# Single edits to a minibinder against an SCP2 domain-containing protein

The starting design is a 65-residue minibinder that lays two helices against a largely helical site on its target, an SCP2 domain-containing protein.

Target sequence: MNAKEKLRALVEKMNREPAHIAEEKDRVFQFDLKESGSIQVQFKDGKAYMIEEATEEPNVTLKMNDESFIKMLNDDLNTTMAFMSGKLKVDGSMGLAMKLQQLVKEYKEVS

Starting binder sequence: NPEEPLSPEERFYEAIVVPQILKEMRKLRRELKKAKGDPEKAEKIKRALRRAREFLREVAERAAQ

In silico complex, binder last:
């Protein structure tokens, strides 16, 4: 699956099994992907929305290539090493980037 | 200081990242010594160490406020 398809699948899973996002604060994550362009995920009222045209004000922007993004969504990216090597750039809170990684890990166990 | 303070949740995750960065910095310093014969690899390691120091400086500045 490409980066957009992978993200869409995760967002659909989150809404199917919303327990891990039920207490998530309303936030907008932006992903600036070198090959796929800018995509957003909005958390609002315990639901997740994929926004394929970056129209919302982001709380955090994560910048990386598509390969690294797919690894991140598969829980296969060492986020700390990606940041240190420059493969991942974070505009905003690194804490929010790590929160996203934790959400991905939690949904890895959801069918 | 930041325009908006970190939430308790953001501080929690930031506190997890700092030890991971410190651990990777120690590993990279050892790798840098071994890379003295490879200027391209040495420069990549130096850039990674600079990014890590910049992040830790920003964290320290937030903590001093």
């Amino acid at each position: 699956m490409n980066a957009k398809e992978k993200l869409r699948a995760l967002v659909e899973k989150m809404n199917r099994e919303p327990a891990h996002i039920a207490e998530e604060k309303d936030r907008v994550f932006q992903f600036d992907l070198k090959e796929s362009g800018s995509i957003q995920v909005q958390f609002k009222d315990g639901k997740a929305y994929m926004i394929e045209e970056a129209t919302e004000e982001p709380n955090v922007t994560l910048k990386m290539n598509d390969e690294s993004f797919i690894k991140m969504l598969n829980d296969d990216l060492n986020t700390t090493m990606a940041f240190m090597s420059g493969k991942l750039k974070v505009d905003g809170s690194m804490g929010l980037a790590m929160k996203l990684q934790q959400l991905v890990k939690e949904y890895k166990e959801v069918s | 200081n930041p325009e908006e303070p970190l939430s308790p949740e953001e501080r929690f995750y930031e506190a997890i990242v700092v030890p991971q960065i410190l651990k990777e910095m120690r590993k990279l310093r050892r790798e840098l010594k071994k890379a003295k014969g490879d200027p391209e690899k040495a420069e990549k390691i130096k850039r990674a160490l600079r990014r890590a120091r910049e992040f830790l400086r920003e964290v320290a500045e937030r903590a001093a406020q």

All structures here are computed, and every gain, loss or neutral effect is an estimate rather than a measurement.

Binder helix 1 runs along a methionine-rich surface. Its Y13, V17, Q20, I21 and E24 cover target residues including T80, M81, F83, M84, M94 and M98, while binder E9 forms salt bridges with target R27 and K99. Helix 2 places A48, R51 and A52 around target M84 and S85, and F55 against target F83 and M94. Each trial edits the binder and is compared with the parent, the best design up to that point.

## Trial 1: L28V

L28V is likely a wash for binding. The helix 1 leucine only grazes target M84, and the shorter valine meets target M81 instead. Elsewhere, binder E24 reaches target T80, while binder E9 loses its salt bridge to target K99 and binder E10 leaves target L96. Either aliphatic residue seems adequate at this edge, and the starting design remains the parent.

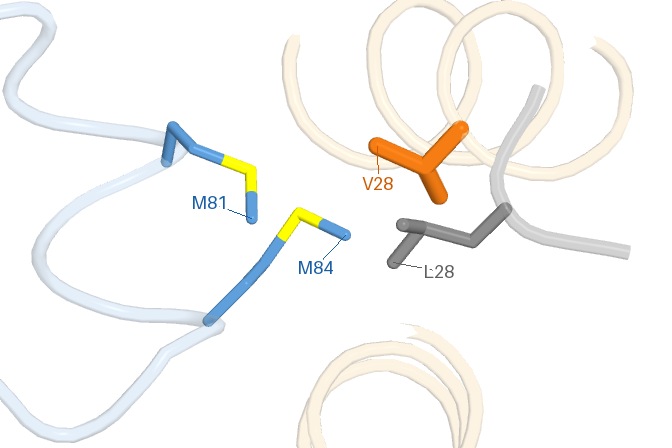
L28V beside target M81 and M84, with the old side chain in gray, the new one in orange and target residues in blue. Only one of the repeated predictions is pictured each time, with dashes for its possible hydrogen bonds; the description keeps to bonds found in a majority of the models.

## Trial 2: A52Y

A52Y is expected to weaken the complex greatly. The helix 2 alanine sits against target M84, and with tyrosine the binder cannot be placed reliably, so its new contacts are unknown. The likely cause is a lack of room for a large side chain. Alanine is retained.

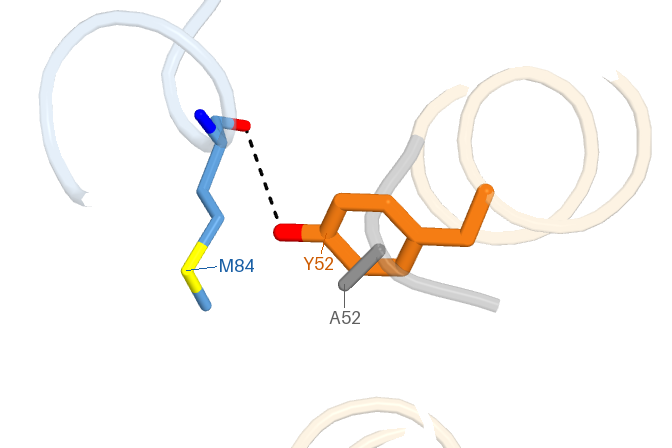
A52Y with target M84.

## Trial 3: E4M

The model suggests that E4M enhances recognition of the target. Position 4 lies in the N-terminal loop, where neither glutamate nor methionine holds a lasting contact with the target. Further along, binder E24 gains target T80, binder L28 gains target M81 and binder R51 gains target M84. Any effect is presumably indirect, since the contacts at position 4 do not explain it. The E4M design becomes the parent.

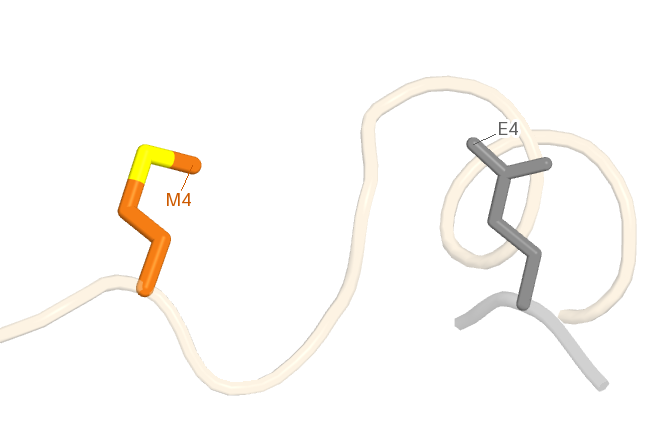
E4M, with the old binder laid onto the new pose and no target residue near enough to draw.

## Trial 4: A52L

The A52L variant shows sharply reduced predicted binding. As with tyrosine, replacing the alanine beside target M84 leaves the binder's placement uncertain. Leucine would ordinarily suit a methionine neighbor, so size is the more plausible problem: a methyl group may be about all that fits. The edit is dropped.

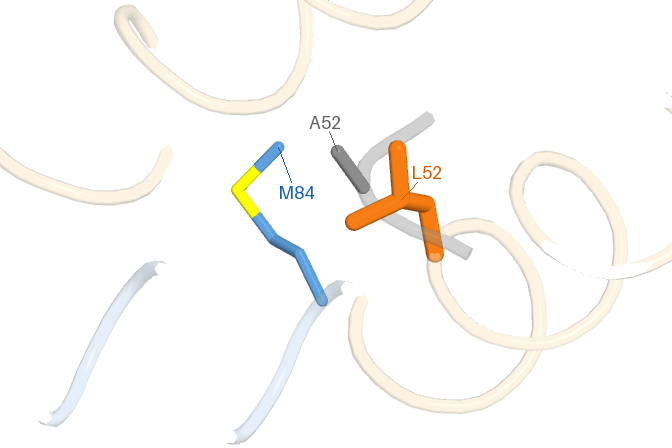
A52L next to target M84.

## Trial 5: R51K

For R51K, the prediction is little change in binding. The helix 2 arginine hydrogen-bonds to the backbone of target M84 and S85 and lies against target M84 and G86. Lysine keeps only the nonpolar contact with M84, and binder I21 loses target F83. The hydrogen bonds appear dispensable, perhaps because water can satisfy the same backbone groups. The parent is unchanged.

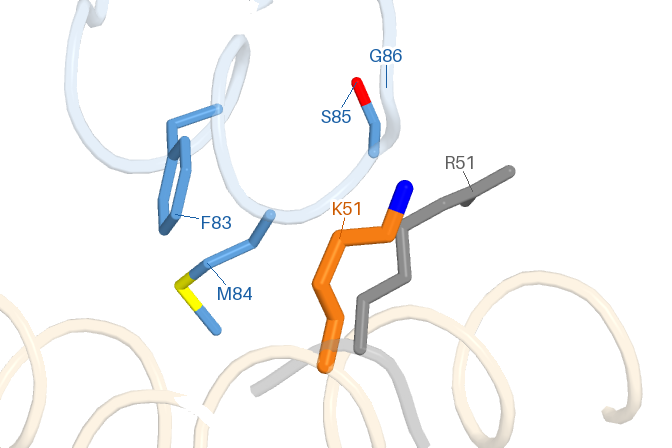
R51K with target F83, M84, S85 and G86.

## Trial 6: V17F

With V17F, the binder is predicted to grip the target better. Valine, in the middle of the helix 1 interface, reaches target M94 and M98. Phenylalanine keeps both and extends to target T80 and F83. Aromatic rings sit well against flexible methionines and other rings, and this one probably fills hydrophobic space that valine leaves open. The parent now carries E4M+V17F.

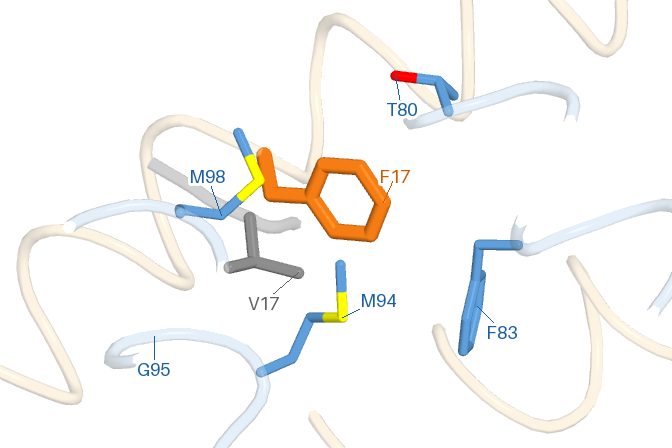
V17F among target T80, F83, M94, G95 and M98.

## Trial 7: A48I

A48I is likely neutral for binding. On helix 2, isoleucine keeps the alanine's contact with target M84 and adds target S85. Binder E24 gains target M81, but binder I21 loses target F83 and M84. There is evidently more room here than at position 52, though the added contacts may simply offset those lost. The edit is not kept.

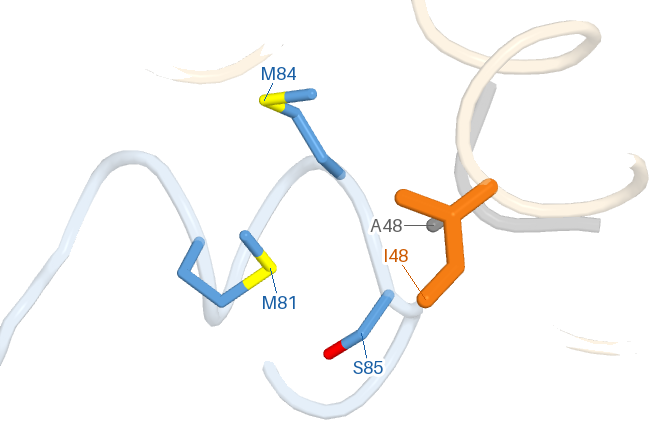
A48I with target M81, M84 and S85.

## Trial 8: I21V

I21V is expected to leave the strength of the complex about the same. The helix 1 isoleucine touches target T80, F83 and M84, whereas valine, one carbon smaller, reaches only T80. The lost contacts do not account for a neutral result, although binder F17 and F55 may cover F83 well enough already. The parent keeps isoleucine.

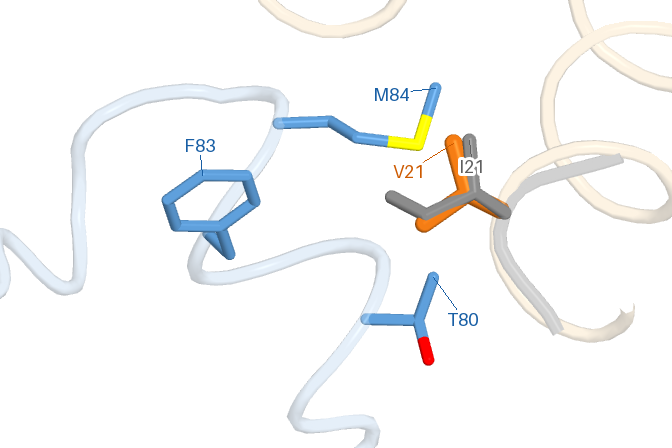
I21V facing target T80, F83 and M84.

## Trial 9: Q20F

The model suggests that Q20F hinders recognition of the target. The helix 1 glutamine hydrogen-bonds to target T80, while phenylalanine only rests against it, and binder E10 loses target S93. A bulky, rigid ring may be hard to accommodate beside this threonine, one helical turn from binder F17. The edit is dropped.

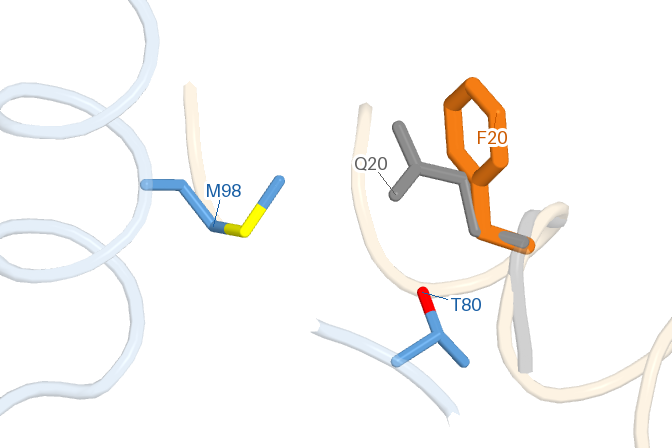
Q20F with target T80 and M98.

## Trial 10: L22K

The L22K variant shows essentially unchanged predicted binding. Neither side chain at this helix 1 position engages the target consistently, and the only addition is a nonpolar contact between binder E9 and target K99. A charge is probably tolerated because it stays out of the interface. The parent stands.

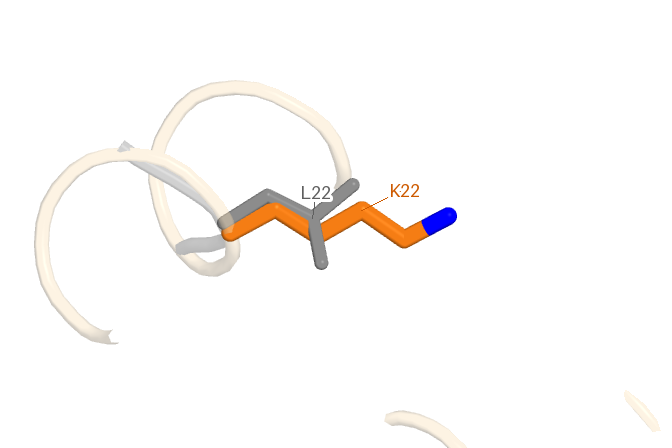
L22K, with no target residue close enough to show.

## Trial 11: L28R

For L28R, the prediction is reduced binding. Leucine in the parent lies against target M81, whereas arginine only brushes target M81 and M84. Binder E24, a turn away, also loses the hydrogen bond it now makes to target N78. Since valine was tolerated here, these methionines seem to prefer a compact nonpolar partner to a long, charged one. Leucine stays.

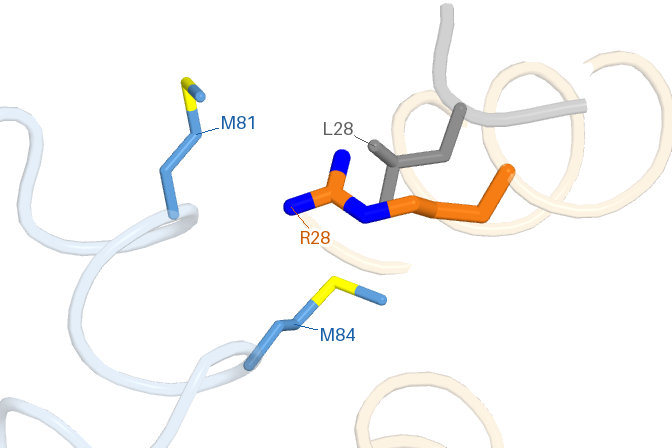
L28R near target M81 and M84.

## Trial 12: K23R

With K23R, the binder is predicted to grip the target about as well as before. The edit preserves the positive charge at a helix 1 position where neither residue maintains contact with the target, which fits the neutral result. It is not carried forward.

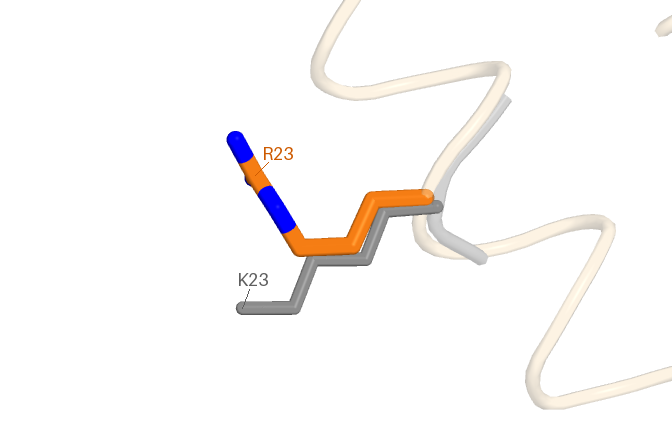
K23R, with no target residue within drawing range.

## Trial 13: R47Q

R47Q likely makes no real difference to binding. Arginine and glutamine at this helix 2 position both merely skim target M84, and binder E24 picks up target M81. The positive charge seems to contribute little from the rim of the site. The parent is retained.

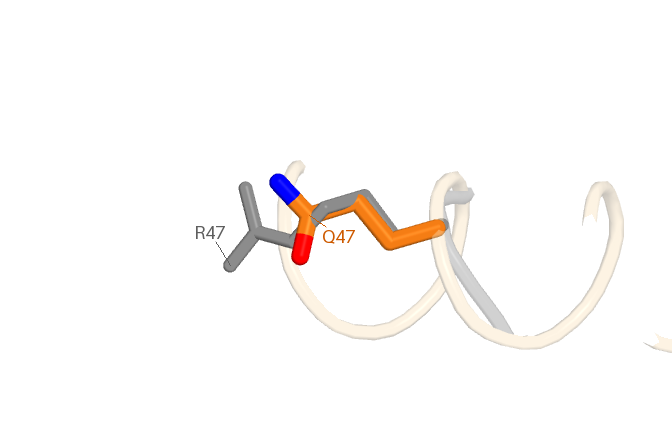
R47Q, with no target residue near enough to appear.

## Trial 14: L6Y

L6Y is expected to leave the complex about as stable as before. In the N-terminal loop, the parent's leucine makes only marginal contact with target S93. Tyrosine settles against S93 and hydrogen-bonds to the backbone of target G92. Contacts made from a loop may be too mobile or exposed to add much, and the edit is not adopted.

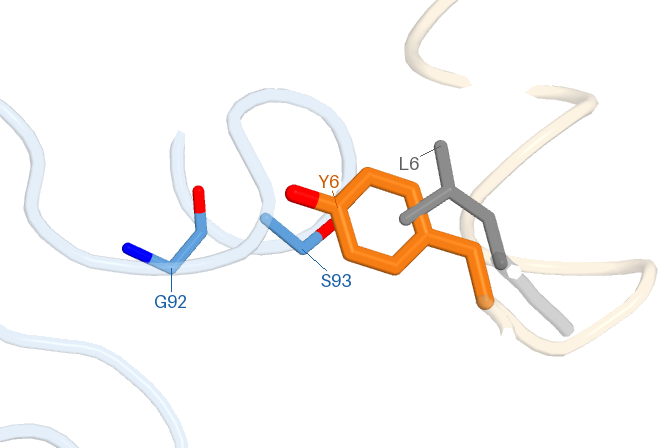
L6Y with target G92 and S93.

## Trial 15: E24I

The model suggests that E24I severely hinders recognition of the target. This helix 1 glutamate hydrogen-bonds to target N78 and lies along target T80 and M84. Isoleucine keeps the latter contacts and adds target M81, but cannot form the hydrogen bond. Binder L28 meanwhile loses M81, and binder E9 gains a nonpolar contact with target K99.

The position appears to need a polar tip as well as a nonpolar stem, although the loss of charge and isoleucine's branched shape could also contribute. Glutamate is retained.

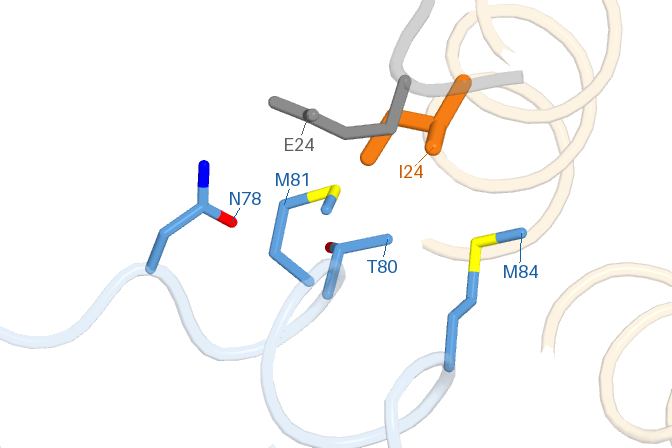
E24I with target N78, T80, M81 and M84.

## Trial 16: E9R

The E9R variant shows reduced predicted binding. Early in helix 1, the glutamate forms salt bridges with target R27 and K99, despite the like charge of target E24 nearby. Arginine finds no stable partner, and the binder shifts.

Binder E10 leaves target S93 and approaches the like-charged target E24, binder Y13 loses target G95, and binder I21 loses target T80. A new hydrogen bond from the binder P5 backbone to target R27 and firmer contact between binder L6 and target S93 do not compensate. The basic pair on the target probably calls for an acidic partner, and the edit is dropped.

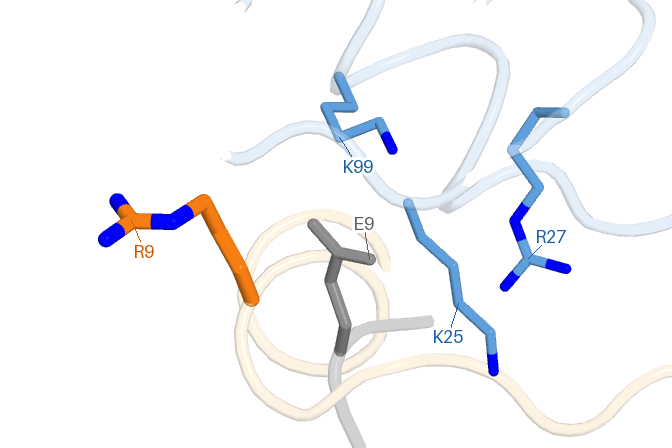
E9R with target K25, R27 and K99.

## Trial 17: Q20L

For Q20L, the prediction is no appreciable change in binding. Leucine gives up the glutamine's hydrogen bond to target T80 and makes only faint contact with target T80 and M98. That bond therefore seems optional, and the predicted cost of Q20F more likely reflects the ring's size or shape. The parent keeps glutamine.

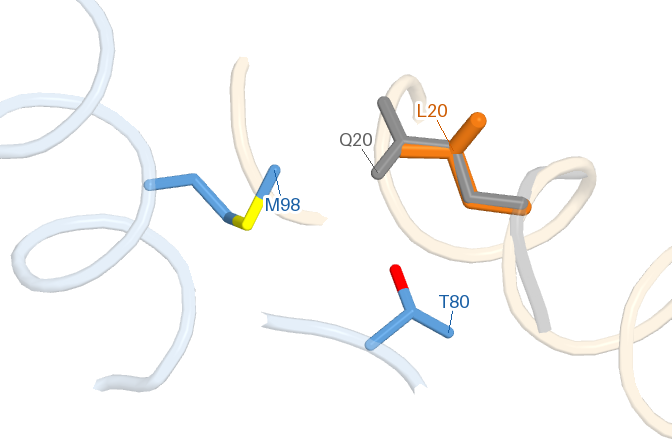
Q20L beside target T80 and M98.

## Trial 18: R51Q

With R51Q, the binder's predicted grip on the target is about the same. Glutamine loses the arginine's hydrogen bonds to the backbone of target M84 and S85, but stays against M84 and reaches target F83. Together with R51K, this suggests that neither those bonds nor the positive charge is required. The parent is unchanged.

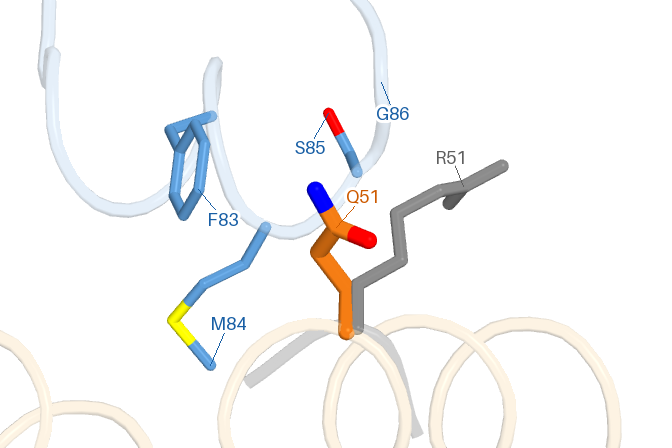
R51Q with target F83, M84, S85 and G86.

## The final design

The best design overall is E4M+V17F. It is predicted to bind far better than the starting design, and its interface is modelled with confidence.

Final binder sequence: NPEMPLSPEERFYEAIFVPQILKEMRKLRRELKKAKGDPEKAEKIKRALRRAREFLREVAERAAQ

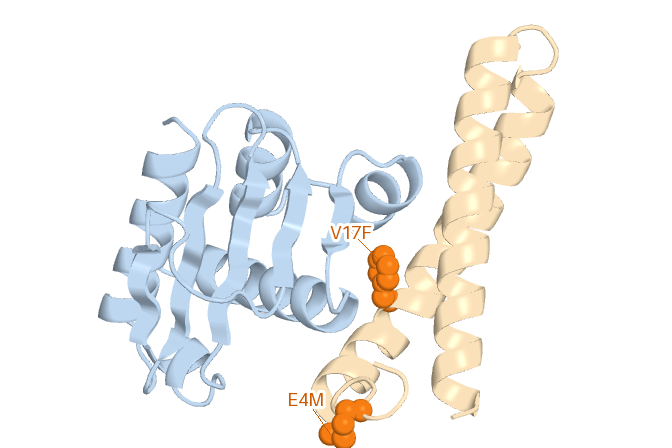
The whole final complex, with the target in pale blue, the binder in pale orange and side chains that differ from the start as orange spheres.

## What the predictions favor for this target

The predictions favor hydrophobic coverage of target T80, F83, M84, M94 and M98, with phenylalanine preferred to valine at binder position 17. Binder Y13 and F55 flank that ring, though neither was varied. Binder position 21 accepts isoleucine or valine, and position 28 leucine or valine. Position 52 is best kept as alanine against target M84.

On either side of this core, the predictions favor glutamate: binder E9 opposite target R27 and K99, and binder E24 reaching target N78. The hydrogen bonds from binder positions 20 and 51 appear replaceable, and the substitutions tried at 6, 22, 23, 47 and 48 make little difference. Methionine is favored over glutamate at binder position 4, for reasons the contacts leave unclear.

The binder changes to avoid, by these predictions, are bulk at position 52, isoleucine in place of glutamate at 24, arginine at 9 or 28, and phenylalanine at 20.